Editing a minibinder against a bacterial heme-binding protein

The target is a bacterial heme-binding protein, or possibly one domain of it: MRRVLKAGTVLLLAIAVLASTQAGAQLADKKVLTLAAAKKMAMAAEAEAAKNNWRVVIAIVDDGGHLLYLQRTDETQIGSIDIAIGKATTSVALKRPSKAVEDIIAGGRNALLGVKGITPLQGGLPIMVDNKLVGAIGVSGVTSQQDEQVAKAGIEALGH

The starting minibinder is: SNMTEEEVERLIAEHPGNFEFLVAKFKANGVNADFIFYLYRKAFARGSSPARLRLIARLKLELR

Here is the predicted structure of the unmutated complex.
């Protein structure tokens, strides 16, 4: 009898200590997108583009907007390199598809098209895991809808 | 695309009132919104007129 109560008391104290060590923390744990996950998404995006005979640049950035993976299919226009990266960084910075930013500017804020650091072009998507932002993917090389279709295929590979 | 930046900019300058012609020409030659956005940034940096910038921005949206 006494030994069972002592074991139960130790367990309850351990649970309380774990709960209290998470309360009021000034630092938080987060999951970060790995290179392995970025490669998996990029391969799925590449397969989608290849299925349709589309030549694209695929860029994947972490949640800080720093580049994790960059790929240019042969013959893809060089201008798509910075655009794909910019779509990804814009999407992660705003936690929104880059299309949403494009739509806002299209409503009458054309001067914002000249602002550096924003790429308001459809084809960038945030990568969300359990409703947490972990990065973004950006695609450039074909039409805006086709770019986003490729990006979506990349994200879907991670969500399985 | 099958057009250079200079060719695209020349057509825009020569046909500022013929939006549907520009759209059809650019689509036929693989000029997309990303290409036009690149031109917008150059035109903005060099102080192009508001009317020119509005036309380029409108082309960007149509060529998405």
């Amino acid at each position: 009898m006494r030994r069972v109560l002592k074991a139960g008391t130790v367990l309850l104290l351990a649970i309380a200590v774990l709960a209290s060590t998470q309360a009021g923390a000034q630092l938080a744990d987060k999951k970060v997108l790995t290179l392995a996950a970025a490669k998996k998404m990029a391969m799925a995006a590449e397969a989608e583009a290849a299925k349709n005979n589309w030549r694209v640049v695929i860029a994947i950035v972490d949640d800080g907007g720093h580049l994790l993976y960059l790929q240019r299919t042969d013959e893809t226009q060089i201008g798509s390199i910075d655009i794909a990266i910019g779509k990804a960084t814009t999407s992660v910075a705003l936690k929104r598809p880059s299309k949403a930013v494009e739509d806002i500017i299209a409503g009458g804020r054309n001067a914002l098209l000249g602002v550096k650091g924003i790429t308001p072009l459809q084809g960038g998507l945030p990568i969300m895991v359990d409703n947490k932002l972990v990065g973004a993917i950006g695609v450039s090389g074909v039409t805006s809808q086709q770019d986003e279709q490729v990006a979506k295929a990349g994200i879907e590979a991670l969500g399985h | 695309s099958n057009m250079t930046e200079e060719e695209v900019e020349r057509l825009i300058a020569e046909h500022p009132g013929n939006f549907e012609f520009l759209v059809a020409k650019f689509k036929a030659n693989g000029v997309n919104a990303d290409f036009i956005f690149y031109l917008y940034r150059k035109a903005f940096a060099r102080g192009s007129s508001p009317a020119r910038l509005r036309l380029i921005a409108r082309l960007k949206l149509e060529l998405r």

Every structure and binding effect described here is computed, and none has been measured.

Trial 1. The edit p.Phe44Arg replaces a ring in the binder's third helix that rests against target Gly114. Assessing it suggests about the same predicted binding as the starting design, which remains the baseline, the best design so far. Arg44 still lies against Gly114, so its long side chain can apparently stand in for the ring, although binder Tyr40 and Ala57 lose their contacts with target Asn110.

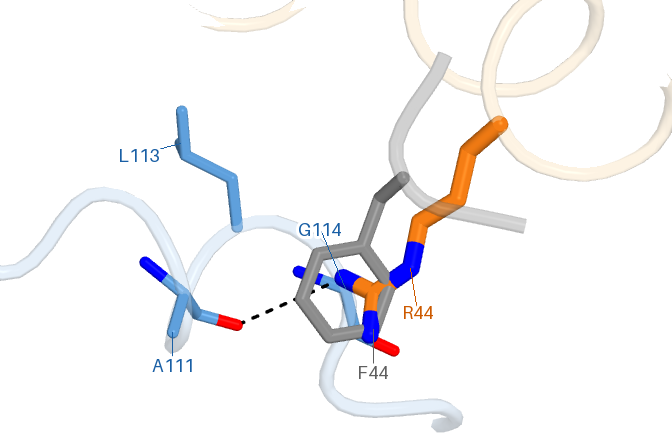
The p.Phe44Arg edit, with the old side chain in gray, the new one in orange, and target Ala111, Leu113 and Gly114 in blue. Only one of the repeated predictions is pictured each time, with dashes for its possible hydrogen bonds; the discussion ignores those that don't recur across predictions.

Trial 2. With p.Phe44Gln, the same ring beside target Gly114 becomes a neutral amide. This variant's predicted binding parallels the baseline, and Phe44 stays. Gln44 only grazes Gly114, and the same contacts with target Asn110 disappear, suggesting that neither spot contributes much in this design.

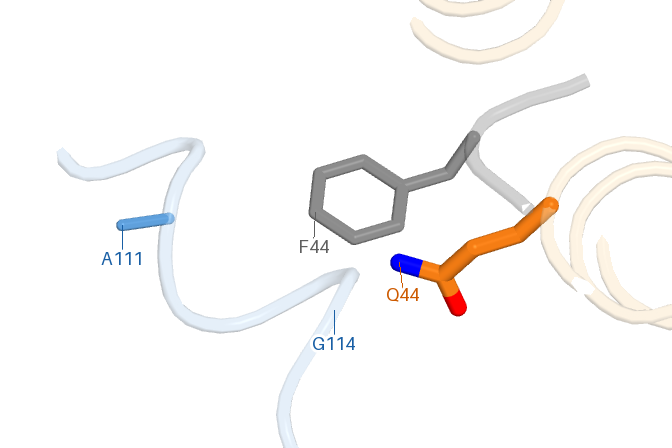
The p.Phe44Gln edit beside target Ala111 and Gly114.

Trial 3. Here p.Asn32Ser and p.Lys60Tyr accompany p.Phe44Arg. The binder's loop residue Asn32 hydrogen-bonds to the backbone of target Val142, while Lys60, in its fourth helix, forms a salt bridge with target Glu102 and leans on Leu113 and Leu121. Carrying all three edits, the binder is predicted to bind like the baseline, so none is kept. Tyr60 retains the leucine contacts, and Tyr60 and Arg44 hydrogen-bond to the target backbone at Pro120 and Gly114, respectively. Binder Arg64 takes over the salt bridge, but the bond to Val142 and the contacts with target Asn110 vanish. Gains and losses may simply cancel.

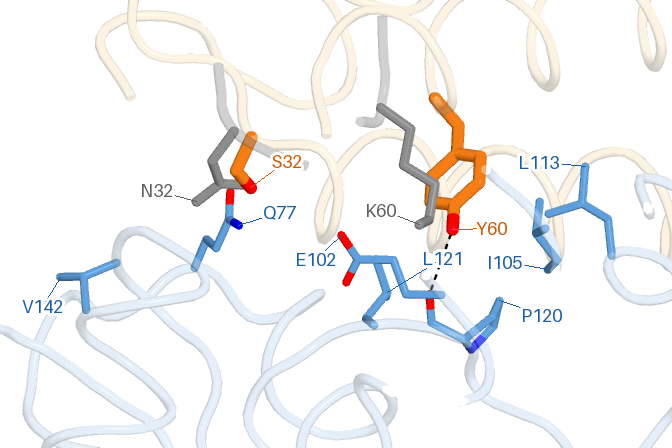
The p.Lys60Tyr and p.Asn32Ser edits, with target residues including Gln77, Glu102, Pro120 and Val142.

Trial 4. At the binder's C-terminus, p.Arg64Ile replaces an arginine that brushes target Glu102, Thr143 and Ser144. The substitution sharply reduces predicted affinity and is dropped. The variant has no reliable modelled placement on the target, and the arginine's faint contacts do not explain so large an effect.

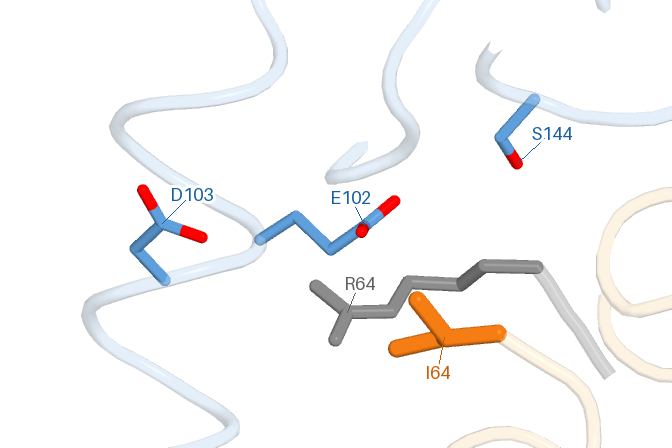
The p.Arg64Ile edit with target Glu102, Asp103 and Ser144.

Trial 5. This trial combines p.Lys60Tyr, p.Glu62Arg and p.Arg64Ile. Binder Lys60 pairs with target Glu102, Arg64 skims it, and Glu62 has no lasting target contact. Taken as a whole, the variant is expected to bind more tightly, and it becomes the baseline. Tyr60 settles against target Ile105, Leu113 and Leu121 and hydrogen-bonds to the Pro120 backbone, while Ile64 meets target Glu102 and Ala106. Binder Tyr38 and Leu61 also gain contacts with target Ile83 and Ile105, respectively. Tyrosine plausibly suits a greasy patch edged by exposed backbone, but no single edit can take the credit. Ile64, damaging alone, evidently depends on its company.

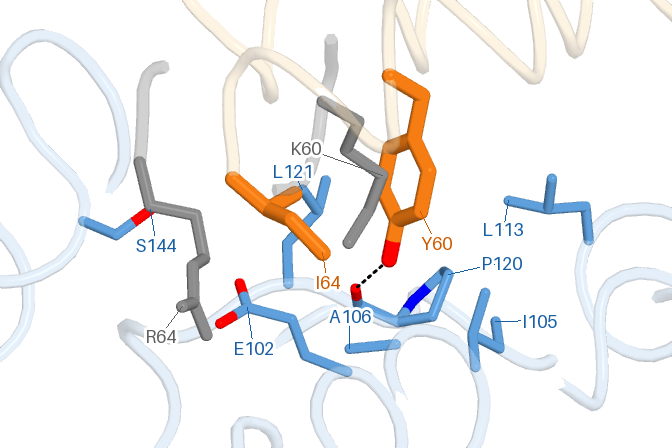
The p.Lys60Tyr and p.Arg64Ile edits, with target residues including Glu102, Ile105, Ala106 and Pro120.

Trial 6. In the binder's third helix, p.Arg41Val replaces an arginine that hydrogen-bonds to target Thr119. When it is introduced, the predicted complex is much weaker, so Arg41 stays. No dependable bound arrangement emerges. Valine is short, has no side-chain donor and is less at home in a helix, any of which could contribute.

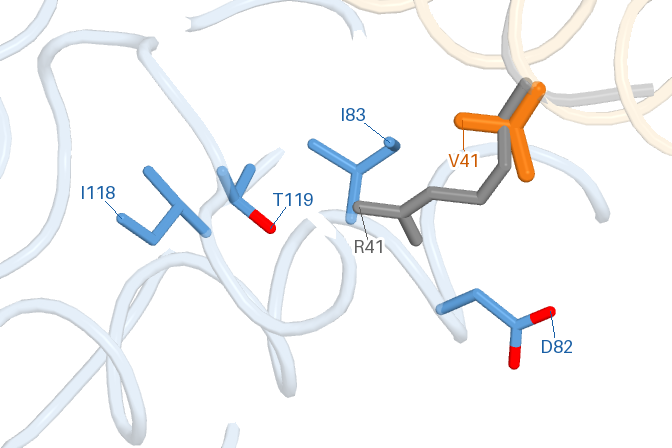
The p.Arg41Val edit with target Asp82, Ile83, Ile118 and Thr119.

Trial 7. The edit p.Phe44Arg returns, now in a binder whose Phe44 only just reaches target Gly114. The prediction suggests better binding, and the edit is carried forward. Arg44 sits against Gly114, and binder Tyr60 adds close contact with target Pro120. The same edit made no clear difference in trial 1, so arginine's reach may help only once the ring has lost its snug fit.

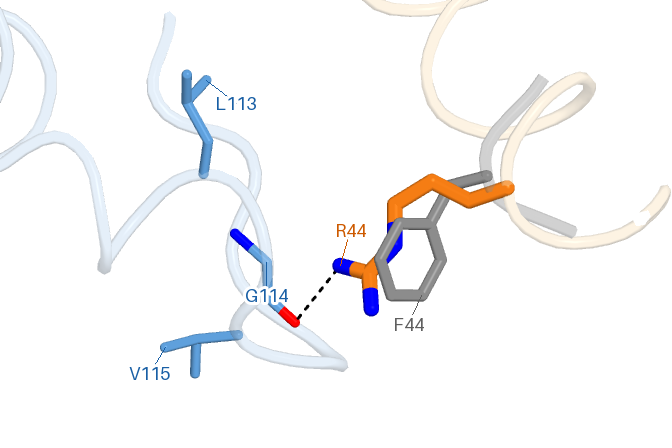
The p.Phe44Arg edit beside target Leu113, Gly114 and Val115.

Trial 8. In the fourth helix, p.Leu61Asp changes a binder leucine that nestles against target Ile105. The variant's predicted binding falls far below the baseline, and it is discarded. Asp61 merely grazes target Ala106, while binder Asp34 and Tyr60 lose their packing against target Leu121 and Pro120, respectively. A short, charged side chain probably pays too much to shed water beside this nonpolar surface.

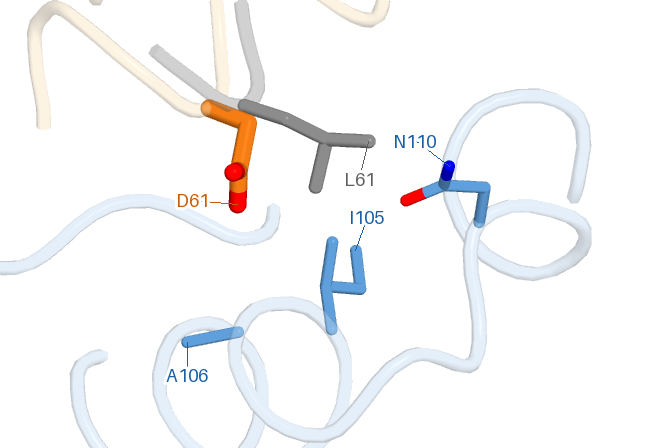
The p.Leu61Asp edit with target Ile105, Ala106 and Asn110.

Trial 9. The edit p.Ala24Glu falls in the binder's second helix, where alanine makes no sustained contact with the target. Carrying it, the binder is expected to bind like the baseline, which stays unchanged. Glu24 does not engage the target either, the likely reason its charge matters little.

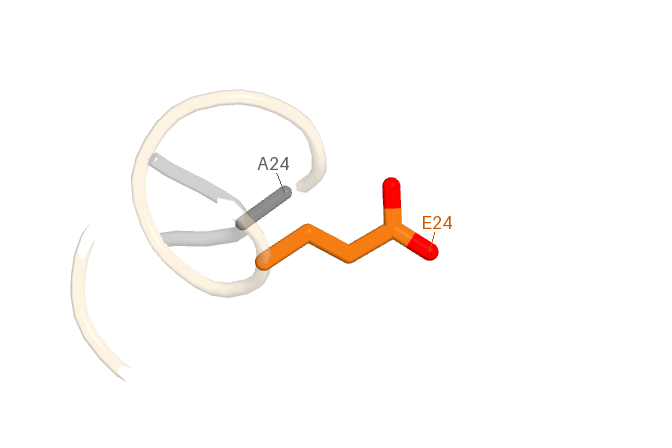
The p.Ala24Glu edit, with no target residue near enough to draw.

Trial 10. At the binder's N-terminus, p.Ser1Met replaces a serine in glancing contact with target Gln77. The substitution enhances predicted affinity and joins the baseline. Met1 lies against Gln77, and its longer, flexible side chain probably covers more surface. Contacts also shift elsewhere: binder Leu61 gains target Asn110, while binder Phe37 and Tyr60 draw away from target Ile83 and Ile105, respectively.

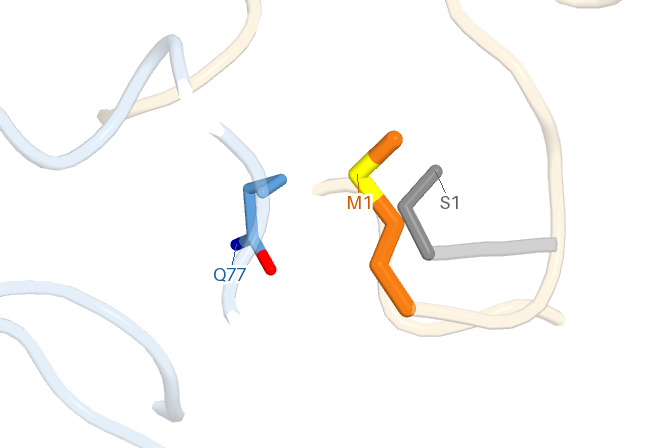
The p.Ser1Met edit beside target Gln77.

Trial 11. Next, p.Met1Ser comes with p.Tyr60Met. Binder Met1 touches target Gln77, and Tyr60 covers target Leu113, Pro120 and Leu121 while bonding to the Pro120 backbone. Taken together, the edits are expected to make binding less tight, and neither is kept. Ser1 lets go of the target, and Met60 keeps only Leu113, with no hydrogen bond. Methionine looks like an incomplete substitute for tyrosine, but undoing trial 10 could itself account for the decline.

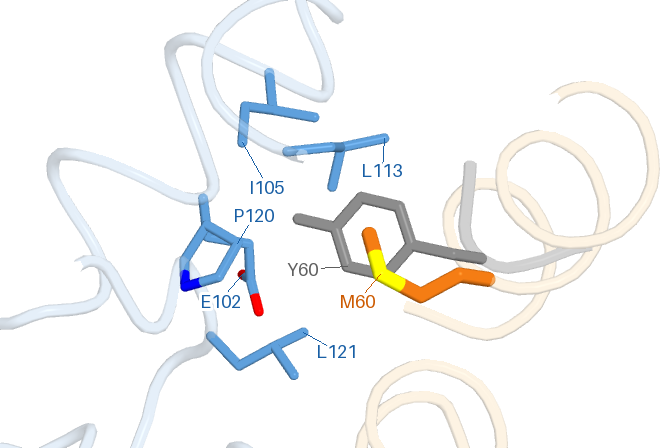
The p.Tyr60Met edit, with target residues including Leu113, Pro120 and Leu121.

Trial 12. The edit p.Ala33Ser adds a hydroxyl early in the binder's third helix, where alanine lightly touches target Leu121. With it, the modelled complex is weaker, so Ala33 stays. Ser33 brushes Leu121 and target Ser144 without gaining a hydrogen bond. The contacts explain little, though an unpaired hydroxyl or a less stable helix could be responsible.

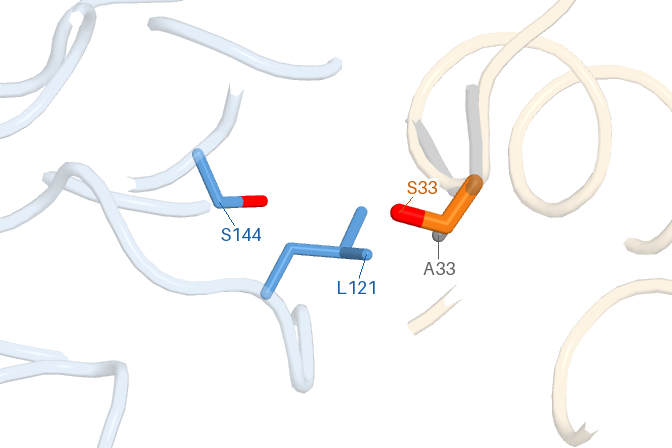
The p.Ala33Ser edit beside target Leu121 and Ser144.

Trial 13. This trial brings together p.Asp34Glu, p.Tyr38Leu and p.Tyr60Trp. Binder Asp34 forms a salt bridge with target Lys87, hydrogen-bonds to Ser140 and rests on Ile83 and Leu121, close to the similarly charged Asp147. Binder Tyr38 covers target Gly79 and Ile83, and Tyr60 bonds to target Pro120. The calculation suggests far poorer binding, and the baseline stands. Glu34 and Leu38 keep their predecessors' partners, while Trp60 touches more of the target but loses the backbone bond. Binder Met1 and Asn32 also lose their holds on target Gln77 and Val142. The larger side chains may disturb the fit, though the cause cannot be isolated.

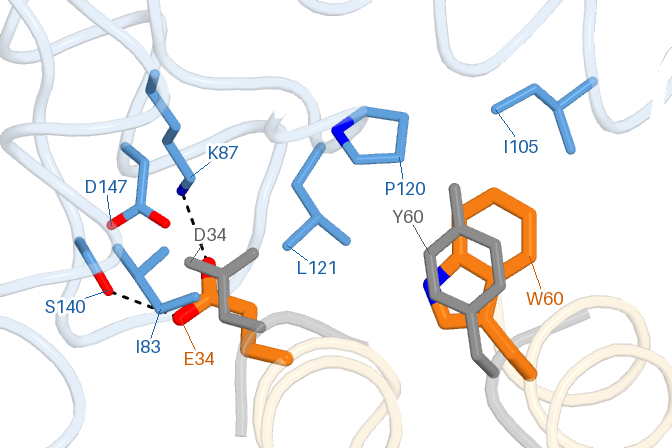
The p.Asp34Glu and p.Tyr60Trp edits, with target residues including Lys87, Pro120, Ser140 and Asp147.

Trial 14. With p.Ala33Tyr, an aromatic side chain replaces the binder's methyl group near target Leu121. This variant's predicted binding badly underperforms the baseline, and it is set aside. Tyr33 hydrogen-bonds to target Glu102 and Ser144 and presses against Leu121, yet binder Tyr60 loses its packing on target Pro120. The added contacts do not explain the drop. Since serine also fares worse, this position may prefer something both small and nonpolar.

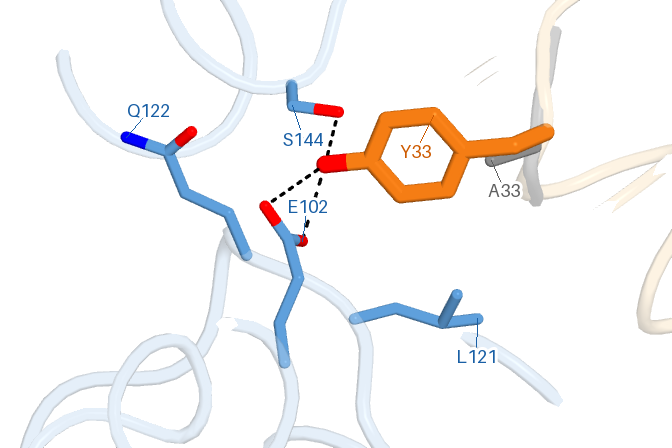
The p.Ala33Tyr edit with target Glu102, Leu121, Gln122 and Ser144.

Trial 15. The edits p.Tyr38His and p.Arg41Glu change the binder ring covering target Gly79 and Ile83 and the arginine bonded to target Thr119. Carrying both, the binder is predicted to bind far worse, and neither is adopted. Its position on the target becomes uncertain. Losing arginine's long hydrogen-bond donor would fit trial 6, but the smaller, more polar histidine may also contribute.

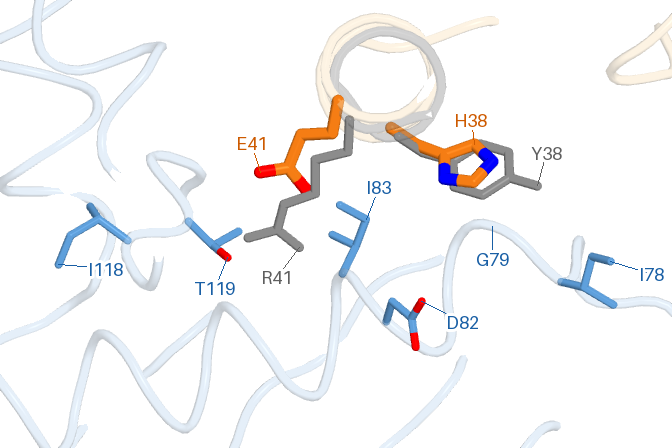
The p.Tyr38His and p.Arg41Glu edits, with target residues including Gly79, Asp82, Ile83 and Thr119.

Trial 16. Here p.Asn32Ser is paired with p.Tyr40Trp. Binder Asn32 bonds to the backbone of target Val142, and Tyr40, in the third helix, skims target Leu113 and Gly114. The substitutions enhance predicted affinity, and both enter the baseline. Ser32 gives up the hydrogen bond, but Trp40 lies firmly against Leu113 and Gly114. Binder Phe37 regains target Ile83, while Tyr60 loses its packing on target Pro120. The broader tryptophan ring plausibly covers this nonpolar patch better, although neither edit is tested alone.

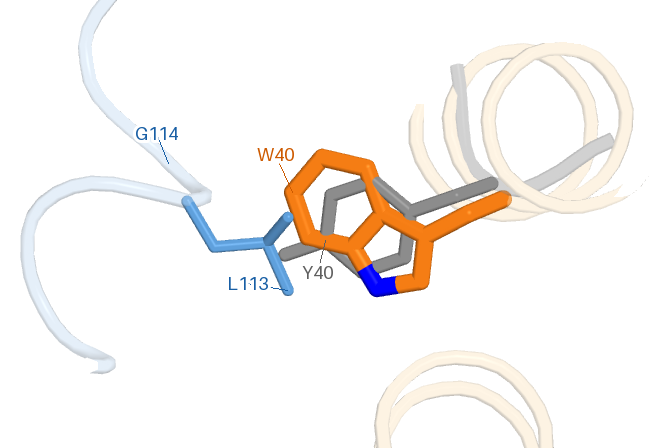
The p.Tyr40Trp edit beside target Leu113 and Gly114.

Trial 17. The edit p.Asp34Val replaces the binder carboxylate that pairs with target Lys87 and Ser140 and sits near Asp147. Taken alone, it is expected to make binding far less tight, so Asp34 stays. The variant cannot be placed on the target with confidence. The salt bridge and hydrogen bond probably outweigh any repulsion from Asp147, and valine's side chain can form neither.

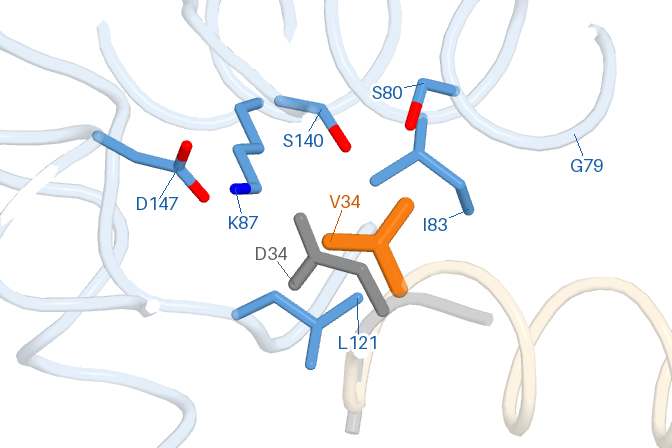
The p.Asp34Val variant laid onto the baseline's pose, with target residues including Lys87, Ser140 and Asp147.

Trial 18. The edits p.Asp34Tyr, p.Phe35His and p.Arg41Asn all fall in the binder's third helix, where Asp34 engages target Lys87 and Ser140, Phe35 rests on target Gln77, and Arg41 now only brushes target Ile83 and Thr119. When they are introduced, the predicted complex is much weaker, and all are dropped. No trustworthy binding geometry emerges. The result fits the earlier losses on replacing Asp34 or Arg41, but each edit's share is unknown.

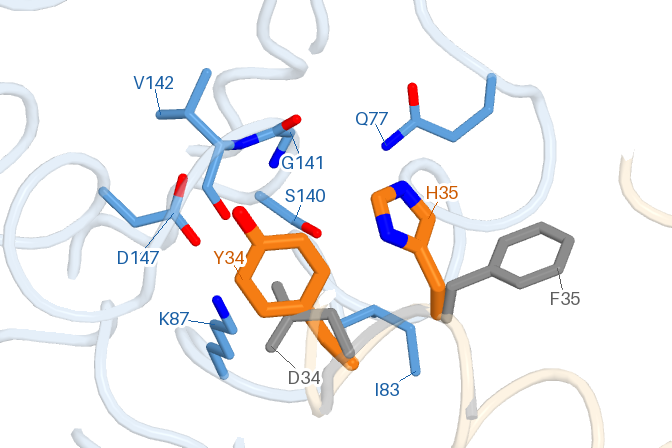
The p.Asp34Tyr and p.Phe35His edits laid onto the baseline's pose, with target residues including Gln77, Lys87 and Ser140.

The best design overall comes from trial 16 and carries p.Ser1Met, p.Asn32Ser, p.Tyr40Trp, p.Phe44Arg, p.Lys60Tyr, p.Glu62Arg and p.Arg64Ile. It is predicted to bind far better than the starting design, and its interface is modelled with confidence.

Its sequence is: MNMTEEEVERLIAEHPGNFEFLVAKFKANGVSADFIFYLWRKARARGSSPARLRLIARLYLRLI

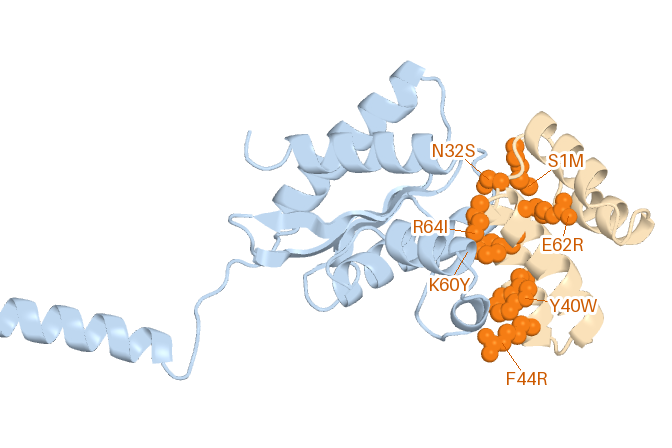
The whole final complex, with the target in pale blue, the binder in pale orange and side chains that differ from the start as orange spheres.

The predictions favor a binder that covers the target's nonpolar surface around Ile83, Ile105, Leu113 and Leu121 with aromatic rings. Binder Phe37, Tyr38, Trp40 and Tyr60 do this from the third and fourth helices, with Tyr60 also bonding to the target backbone. Around them, the favored side chains are hydrophobic: methionine at binder position 1 and phenylalanine at 35 against target Gln77, leucine at 61, and isoleucine at 64, the last supported only alongside Tyr60 and Arg62.

Among polar residues, the predictions favor aspartate at binder position 34 for target Lys87 and Ser140, arginine at 41 near target Thr119, and, once the C-terminal edits are in place, arginine at 44 against target Gly114. They argue against replacing binder Asp34 or Arg41, putting an acid at 61, or exchanging Ala33 for something polar or bulky, even when the larger side chain makes more contacts.